The binder covered one face of a Longin domain-containing protein from campanulids, a surface made of an exposed β-strand, the loop leading into it and the neighboring helices. It mixed hydrophobic side chains with several arginines. The binder was a 120-residue nanobody, numbered here sequentially along the chain and not by an antibody scheme.

Target sequence: MVKLTIVGRVSDGLPLAKGPRYVDEENHNFAIYKQQGEFILQEISREALPPLRMIIRVDHHCLSYMVENGICFITLCDSSYPRKLAFHYLQDLQKEFEKFERSLIDKITKPYSFVKFGNSVFEVI

Starting nanobody: QVQLQESGGGSVQAGGSLRLSCVASGSTSNIELMDWYRQAPGKQRELVAGITRAGKAGYGDFVKGRFTISRDNAKNTVYLQMDSLKPEDTAVYYCAAGTMEGDIIELGYWGHGTQVTVSS

This is the structural model for those sequences.
Amino acid sequence: MVKLTIVGRVSDGLPLAKGPRYVDEENHNFAIYKQQGEFILQEISREALPPLRMIIRVDHHCLSYMVENGICFITLCDSSYPRKLAFHYLQDLQKEFEKFERSLIDKITKPYSFVKFGNSVFEVI
Amino acid sequence: QVQLQESGGGSVQAGGSLRLSCVASGSTSNIELMDWYRQAPGKQRELVAGITRAGKAGYGDFVKGRFTISRDNAKNTVYLQMDSLKPEDTAVYYCAAGTMEGDIIELGYWGHGTQVTVSS
């Protein structure tokens, strides 16, 4: 099961959106998962992690991410979650993200303030 | 099938140095990325440094030039030179290997960890 998803800008490591909206009700460790995803985004921004497609398997969770056109799509899943499903999900998010004008995205300066993406994508999922 | 074995951990005083080593064995031909992570009690595991097969290195923000990662591809060994150690560096240090399949790196192989303790 997908526990948390973060979409972020690589150039400055700013998180733009997160989902799904109901993750807190199903997962008492939401703050820990959010911190893990934010850490990954920062490490990609600092070039400590490669700007590629990657799965990081730690303990009973895995973090999967992909970077496209300076945007990072990160999801945290159970360790048993199929890698193909995780990357299909990230690719679908990337396709939805491409529907928004880059100039709108470039103006964002506050964490998690890309509400148009969250409303149109995570509400449907 | 990749096995990782760390060595070089131990106790030092603040300001001291340690050099960690990690040897990979088994099916090592697909290893693209070799990383060092660390985990202190009650904290999340965090990336310390990583190095690609081509030798491109990356470091976590807290490193601030104090550590150097290097790699000997012929020996399937990664090293972490840790200088100017602080008590905050006290943690179990884990070696990890990322294998390339297509365009995806899967970081799924971990060593058992080596303890680093830095006394004030």
């Amino acid at each position: 099961m997908v526990k948390l998803t973060i979409v972020g800008r690589v150039s400055d490591g700013l998180p733009l959106a997160k989902g799904p909206r109901y993750v807190d009700e199903e997962n008492h460790n939401f703050a820990i998962y959010k911190q893990q995803g934010e850490f990954i985004l920062q490490e990609i921004s600092r070039e400590a992690l490669p700007p590629l497609r990657m799965i990081i398997r730690v303990d009973h969770h895995c973090l999967s991410y992909m970077v496209e056109n300076g945007i990072c799509f990160i999801t945290l899943c159970d360790s048993s979650y199929p890698r193909k499903l995780a990357f299909h999900y990230l690719q679908d998010l990337q396709k939805e993200f491409e529907k928004f004008e880059r100039s709108l995205i470039d103006k964002i300066t506050k964490p998690y303030s890309f509400v148009k993406f969250g409303n149109s994508v995570f509400e449907v999922i | 099938q990749v096995q990782l074995q760390e060595s070089g951990g131990g106790s030092v005083q603040a300001g001291g140095s340690l050099r960690l080593s990690c040897v990979a064995s088994g099916s090592t031909s697909n290893i693209e990325l070799m990383d060092w992570y660390r985990q202190a009690p009650g904290k999340q595991r965090e990336l310390v440094a990583g190095i690609t097969r081509a030798g491109k290195a990356g470091y976590g923000d807290f490193v601030k030039g104090r550590f150097t990662i290097s790699r000997d591809n012929a020996k399937n060994t990664v090293y972490l030179q840790m200088d100017s150690l602080k008590p905050e560096d006290t943690a179990v240090y884990y070696c990890a290997a990322g294998t390339m399949e297509g365009d995806i790196i899967e970081l799924g192989y971990w060593g058992h960890g080596t303890q680093v303790t830095v006394s004030s």

All structures and binding effects were computed with a model, and none was measured. In the starting design, CDR3 ran alongside the target strand, with binder Ile105 and Leu107 making backbone hydrogen bonds to target Arg53, Ile55 and Arg57. Framework residues lay against the target's adjacent helix and loop. Each round made one swap in the best design so far and was judged against that design.

## Round 1: I104F

With I104F, predicted binding improved. Binder Ile104, in CDR3, had rested against target Arg53, Ile55 and Phe87. Phenylalanine kept those contacts and also reached target Arg83. The ring probably suited this patch, where two hydrophobic residues combined with the aliphatic stems of arginines to form a nonpolar surface. The swap was carried forward.

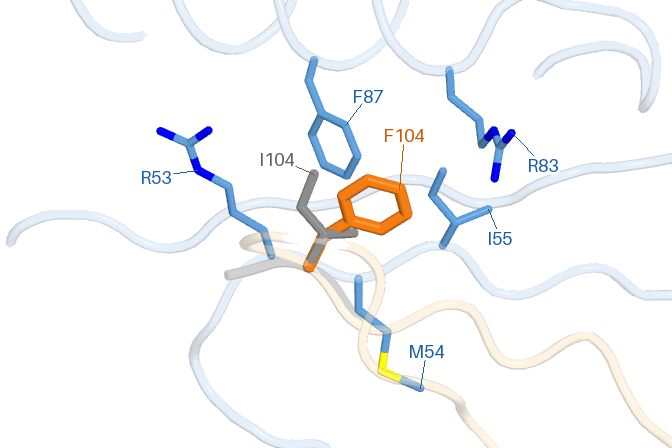
I104F among target Arg53, Ile55, Arg83 and Phe87, with the old side chain gray, the new one orange and target residues blue. Only one of the repeated predictions is pictured each time, with dashes for its possible hydrogen bonds; only those that persist from model to model count as bonds in the text.

## Round 2: Y59P

Binding-wise, the Y59P variant was predicted to be impaired. Tyr59, in the binder's CDR2, only grazed target Glu43 and Ala48, and proline brushed those and Arg46. Binder Gln44 and Leu47 even gained contacts, so the contacts did not explain the decline. Proline may have strained the nanobody's own backbone. Tyrosine stayed.

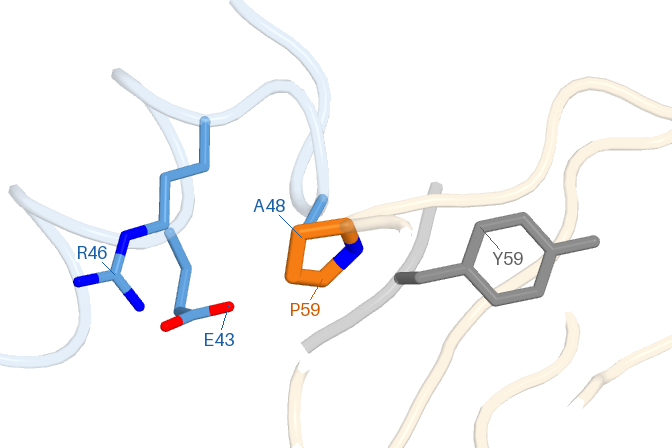
Y59P near target Glu43, Arg46 and Ala48.

## Round 3: G108W

Adding G108W to the binder was expected to make binding much weaker. Gly108, in CDR3, had only a glancing contact with target Arg57, and the tryptophan variant could not be docked reliably. The position may have lacked room for a large ring, or needed the backbone freedom of glycine. The swap was dropped.

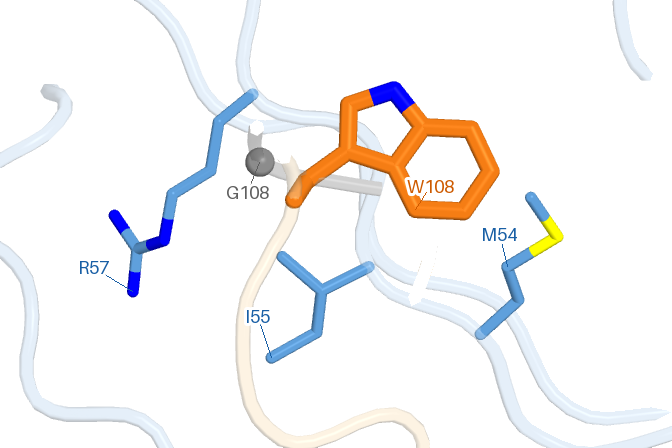
G108W laid onto the earlier design's pose, beside target Met54, Ile55 and Arg57.

## Round 4: I105W

I105W, placed in the best design so far, seemed strongly unfavorable to modelled binding. Binder Ile105 lay against target Leu52 while its backbone paired with Arg53 and Ile55. Tryptophan preserved all of this and reached target Pro50. Elsewhere, binder Gln44 gained a contact with target Gln36 and binder Arg45 a salt bridge to target Asp59, while binder Leu33 lost target Met54. The bulky ring may have disturbed the fit along the strand. Isoleucine was retained.

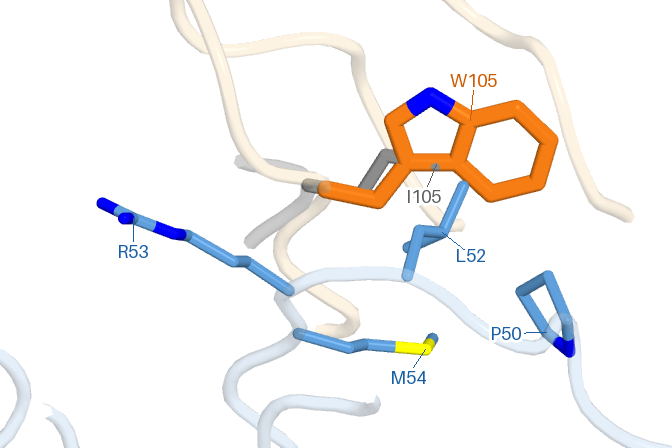
I105W next to target Pro50, Leu52, Arg53 and Met54.

## Round 5: L107D

For predicted binding to the target, L107D was very harmful. Binder Leu107 nestled against target Met54 and Ile56 and made backbone hydrogen bonds to Ile55 and Arg57. With aspartate, the model found no convincing arrangement of the complex. Burying a charge against two hydrophobic side chains was probably too costly, and leucine stayed.

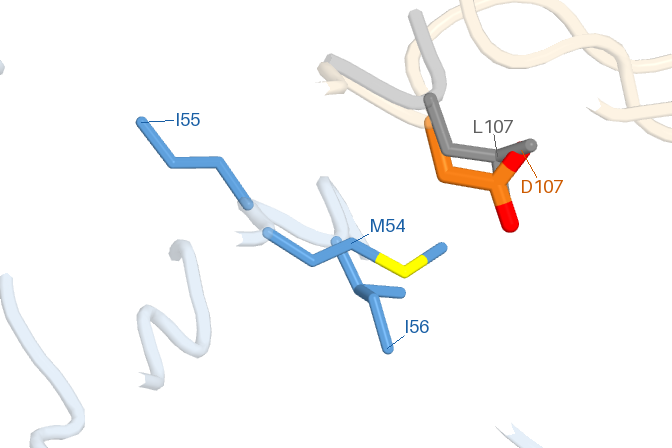
L107D facing target Met54, Ile55 and Ile56.

## Round 6: L33R

Predicted affinity for the L33R variant went up. Leu33, in the binder's CDR1, had touched target Met54. Arginine instead hydrogen-bonded to the backbone of Ala48, in the target loop. Binder Gln44 and Leu47 also picked up contacts with target Gln36 and Glu43, respectively. A long side chain able to donate a hydrogen bond to a backbone carbonyl may have helped seat this side of the nanobody. L33R joined I104F in the best design so far.

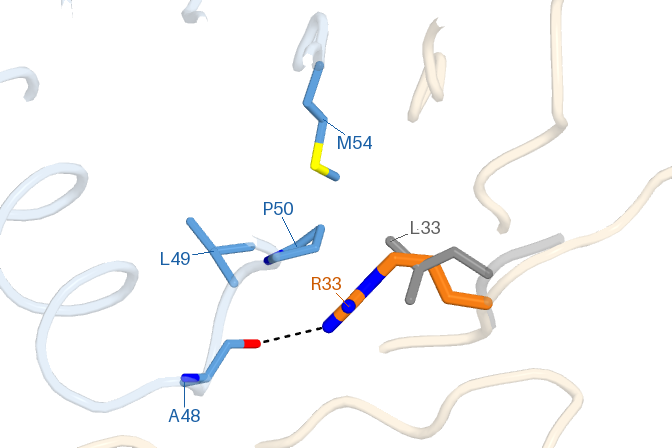
L33R beside target Ala48, Leu49, Pro50 and Met54.

## Round 7: I105L

With I105L, modelled binding weakened sharply. Like isoleucine, leucine at this CDR3 position touched target Leu52 and Met54 and kept the backbone bonds to Arg53 and Ile55. The only loss was between binder Leu47 and target Glu43, which hardly accounted for so large an effect. Isoleucine branches at the β-carbon and favors strand geometry, a feature that both leucine and tryptophan lack and that may have mattered here. The swap was discarded.

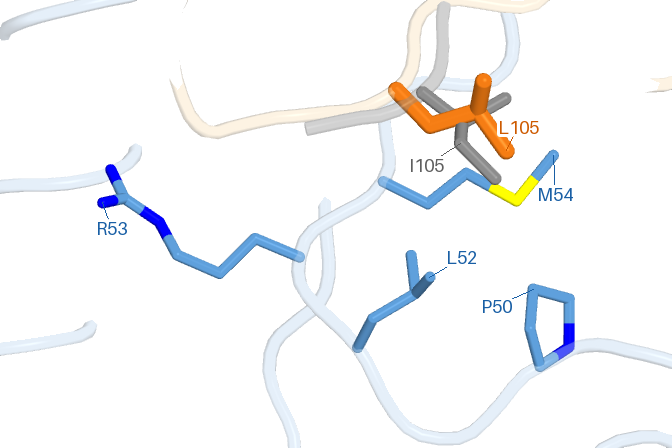
I105L with target Pro50, Leu52, Arg53 and Met54.

## Round 8: D103P

Binding-wise, the D103P variant came out impaired in the prediction. Asp103, in the binder's CDR3, formed a salt bridge with target Arg53, which proline only skimmed. Binder Gln44 also lost its contact with target Gln36, and binder Glu106 some of its contact with target Arg83. The missing charge pair was a likely cause, although a stiffer loop could have contributed. Aspartate was kept.

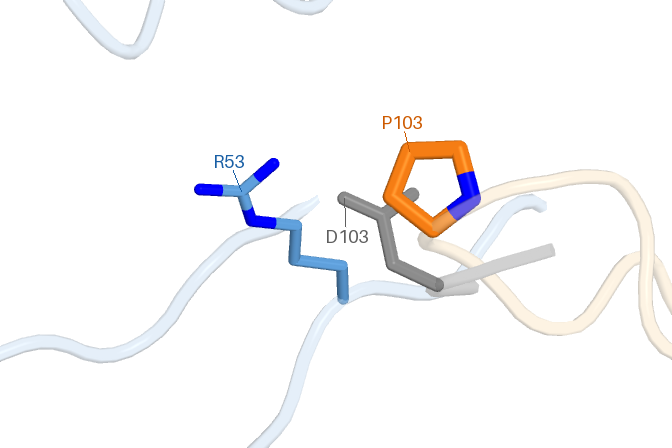
D103P opposite target Arg53.

## Round 9: F104P

Adding F104P to the binder was predicted to make binding far weaker. Binder Phe104 had spanned target Arg53, Ile55, Arg83 and Phe87, whereas the proline variant yielded no trustworthy complex. Proline offered much less surface to that patch, and it probably bent the backbone just ahead of the strand pairing. Phenylalanine remained.

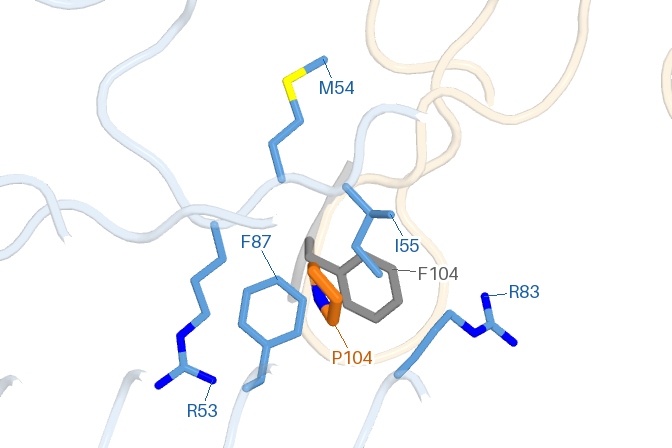
F104P among target Arg53, Ile55, Arg83 and Phe87.

## Round 10: F104D

In the best design so far, F104D appeared highly unfavorable to computed binding. Aspartate formed salt bridges with target Arg53 and Arg83 and still touched Phe87, but gave up the ring's contact with Ile55. Binder Asp103 lost its own bridge to target Arg53, and binder Glu106 lost some contact with target Arg83. The new charge seemingly competed with its neighbor while leaving hydrophobic surface uncovered. The swap was not kept.

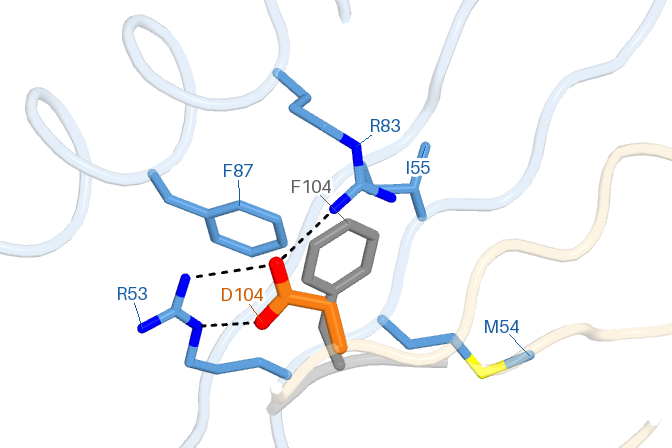
F104D with target Arg53, Ile55, Arg83 and Phe87.

## Round 11: E106Y

For modelled binding to the target, E106Y was beneficial. Binder Glu106, in CDR3, lay against target Ile55, Arg57 and Arg83 and made salt bridges with both arginines. Tyrosine touched the same three residues without those bridges. Exposed salt bridges often contribute little, because water solvates the separate charges well. A flat ring probably did more by covering the isoleucine and lying against the arginines. The swap was carried forward with I104F/L33R.

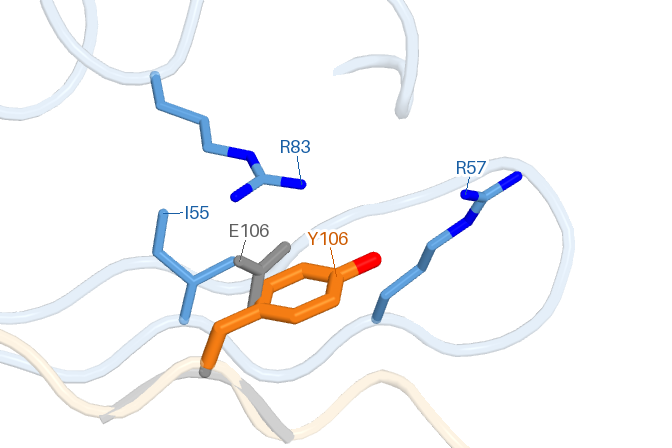
E106Y against target Ile55, Arg57 and Arg83.

## Round 12: L107M

Predicted affinity for the L107M variant went down. Methionine retained leucine's contacts with target Met54 and Ile56, along with the backbone bonds. Binder Tyr106 even gained a hydrogen bond to target Arg83, and binder Trp110 a contact with target Arg57. The contacts thus gave no reason for the drop, though flexible methionine may have fitted less snugly. Leucine stayed.

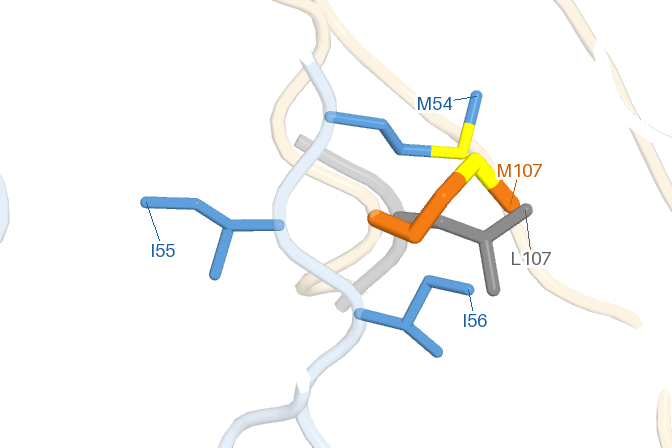
L107M beside target Met54, Ile55 and Ile56.

## Round 13: L107W

With L107W, predicted binding weakened greatly. The model could no longer place the nanobody with any certainty. Tryptophan was probably too large for the space leucine filled beside target Met54 and Ile56, and may have forced the paired strands apart. Taken with aspartate and methionine, this suggested a site selective for shape as well as hydrophobicity. The swap was rejected.

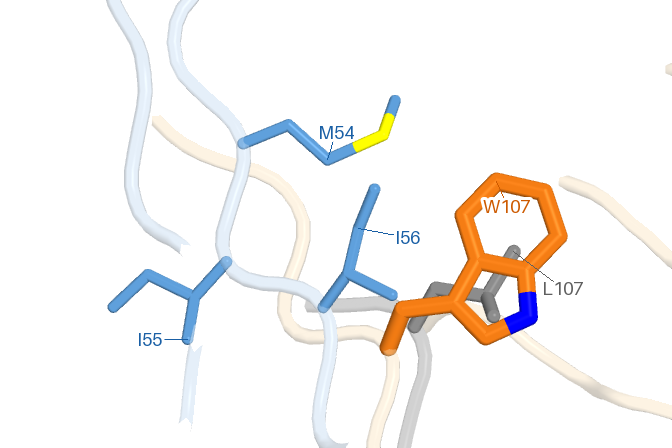
L107W next to target Met54, Ile55 and Ile56.

## Round 14: Y59W

Binding-wise, the Y59W variant was essentially unchanged in the model. In place of tyrosine's faint contacts with target Glu43 and Ala48, binder Trp59 made a hydrogen bond from its backbone to target Arg46. Neither ring engaged the target much, which probably made them interchangeable at this peripheral CDR2 position. The design kept tyrosine.

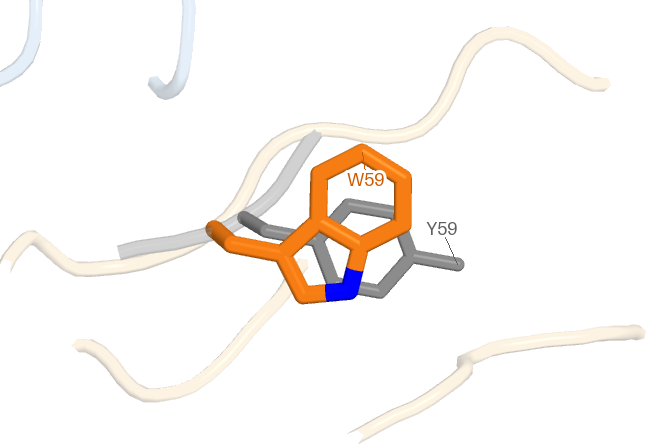
Y59W, with no target residue close enough to be drawn.

## Round 15: F104L

Adding F104L to the binder was expected to make binding little different. Binder Phe104 now touched target Arg53, Ile55 and Phe87, and leucine did the same. Binder Glu101 also gained a salt bridge to target Arg83. The position apparently needed good hydrophobic coverage more than an aromatic ring, and the earlier gain over isoleucine may have reflected shape. Phenylalanine stayed in place.

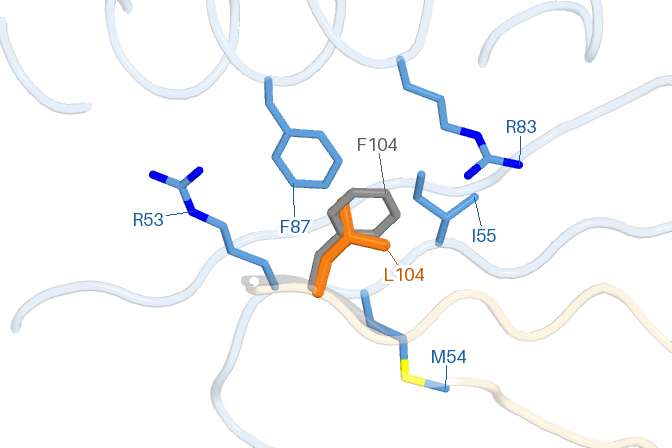
F104L among target Arg53, Ile55, Arg83 and Phe87.

## Round 16: Y106L

Y106L, introduced into the best design so far, seemed unfavorable to predicted binding. Leucine kept tyrosine's contacts with target Ile55 and Arg83 but no longer reached Arg57. Since tyrosine had also outdone glutamate, its advantage plausibly came from a broad ring that spanned both arginines while covering the isoleucine. Tyrosine was retained.

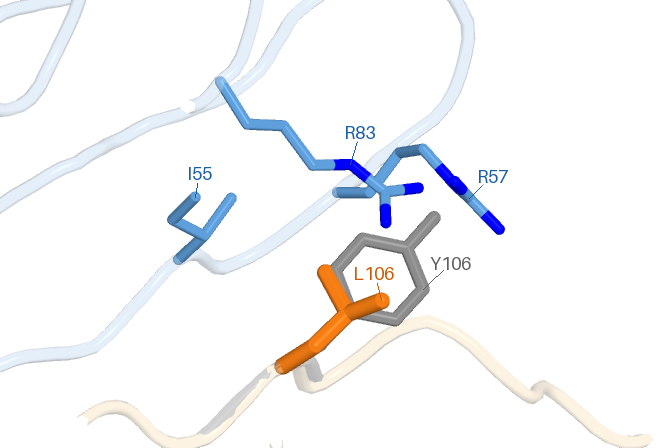
Y106L with target Ile55, Arg57 and Arg83.

## Round 17: R33F

For computed binding to the target, R33F was very harmful. Phenylalanine lost the hydrogen bond from binder Arg33 to the backbone of target Ala48 and leaned on target Met54, as the original leucine had. Binder Gln44, Leu47 and Asp61 lost contacts with target Gln36, Leu49 and Arg46, respectively. This supported the inference that arginine's polar link helped position the framework. Arginine stayed.

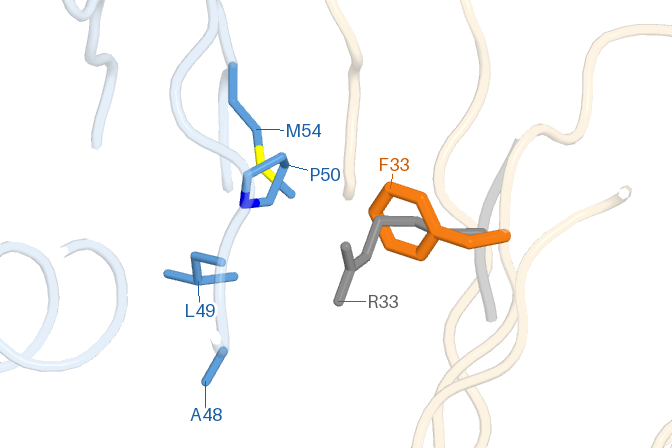
R33F beside target Ala48, Leu49, Pro50 and Met54.

## What the target wanted

The best design overall carried L33R/I104F/E106Y. It was predicted to bind far better than the starting nanobody, with a confidently modelled interface.

Final nanobody: QVQLQESGGGSVQAGGSLRLSCVASGSTSNIERMDWYRQAPGKQRELVAGITRAGKAGYGDFVKGRFTISRDNAKNTVYLQMDSLKPEDTAVYYCAAGTMEGDFIYLGYWGHGTQVTVSS

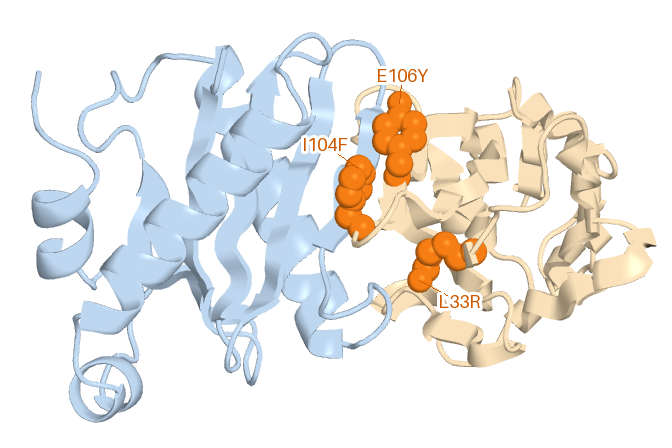
The whole final complex, with the target pale blue, the binder pale orange and the side chains that differ from the start as orange spheres.

The predictions favored a CDR3 paired backbone to backbone with the target strand from Arg53 to Arg57. Binder Ile105 and Leu107 carried that pairing and covered target Leu52, Met54 and Ile56, and even conservative replacements fared worse. On the strand's other face, they favored phenylalanine or leucine at binder position 104, over target Ile55 and Phe87, and tyrosine at 106, across target Arg57 and Arg83.

Among the polar contacts, the predictions favored binder Asp103 opposite target Arg53 and binder Arg33 reaching the backbone of target Ala48. Framework residues Gln44, Arg45, Leu47, Asp61 and Trp110 completed the interface but were never varied.

The predictions disfavored proline at binder positions 59, 103 and 104, tryptophan at 105, 107 and 108, aspartate at 104 and 107, and hydrophobic residues in place of Arg33. Although the target's surface was rich in arginine, salt bridges at binder positions 104 and 106 were predicted to be worth less than well-fitting, largely nonpolar side chains.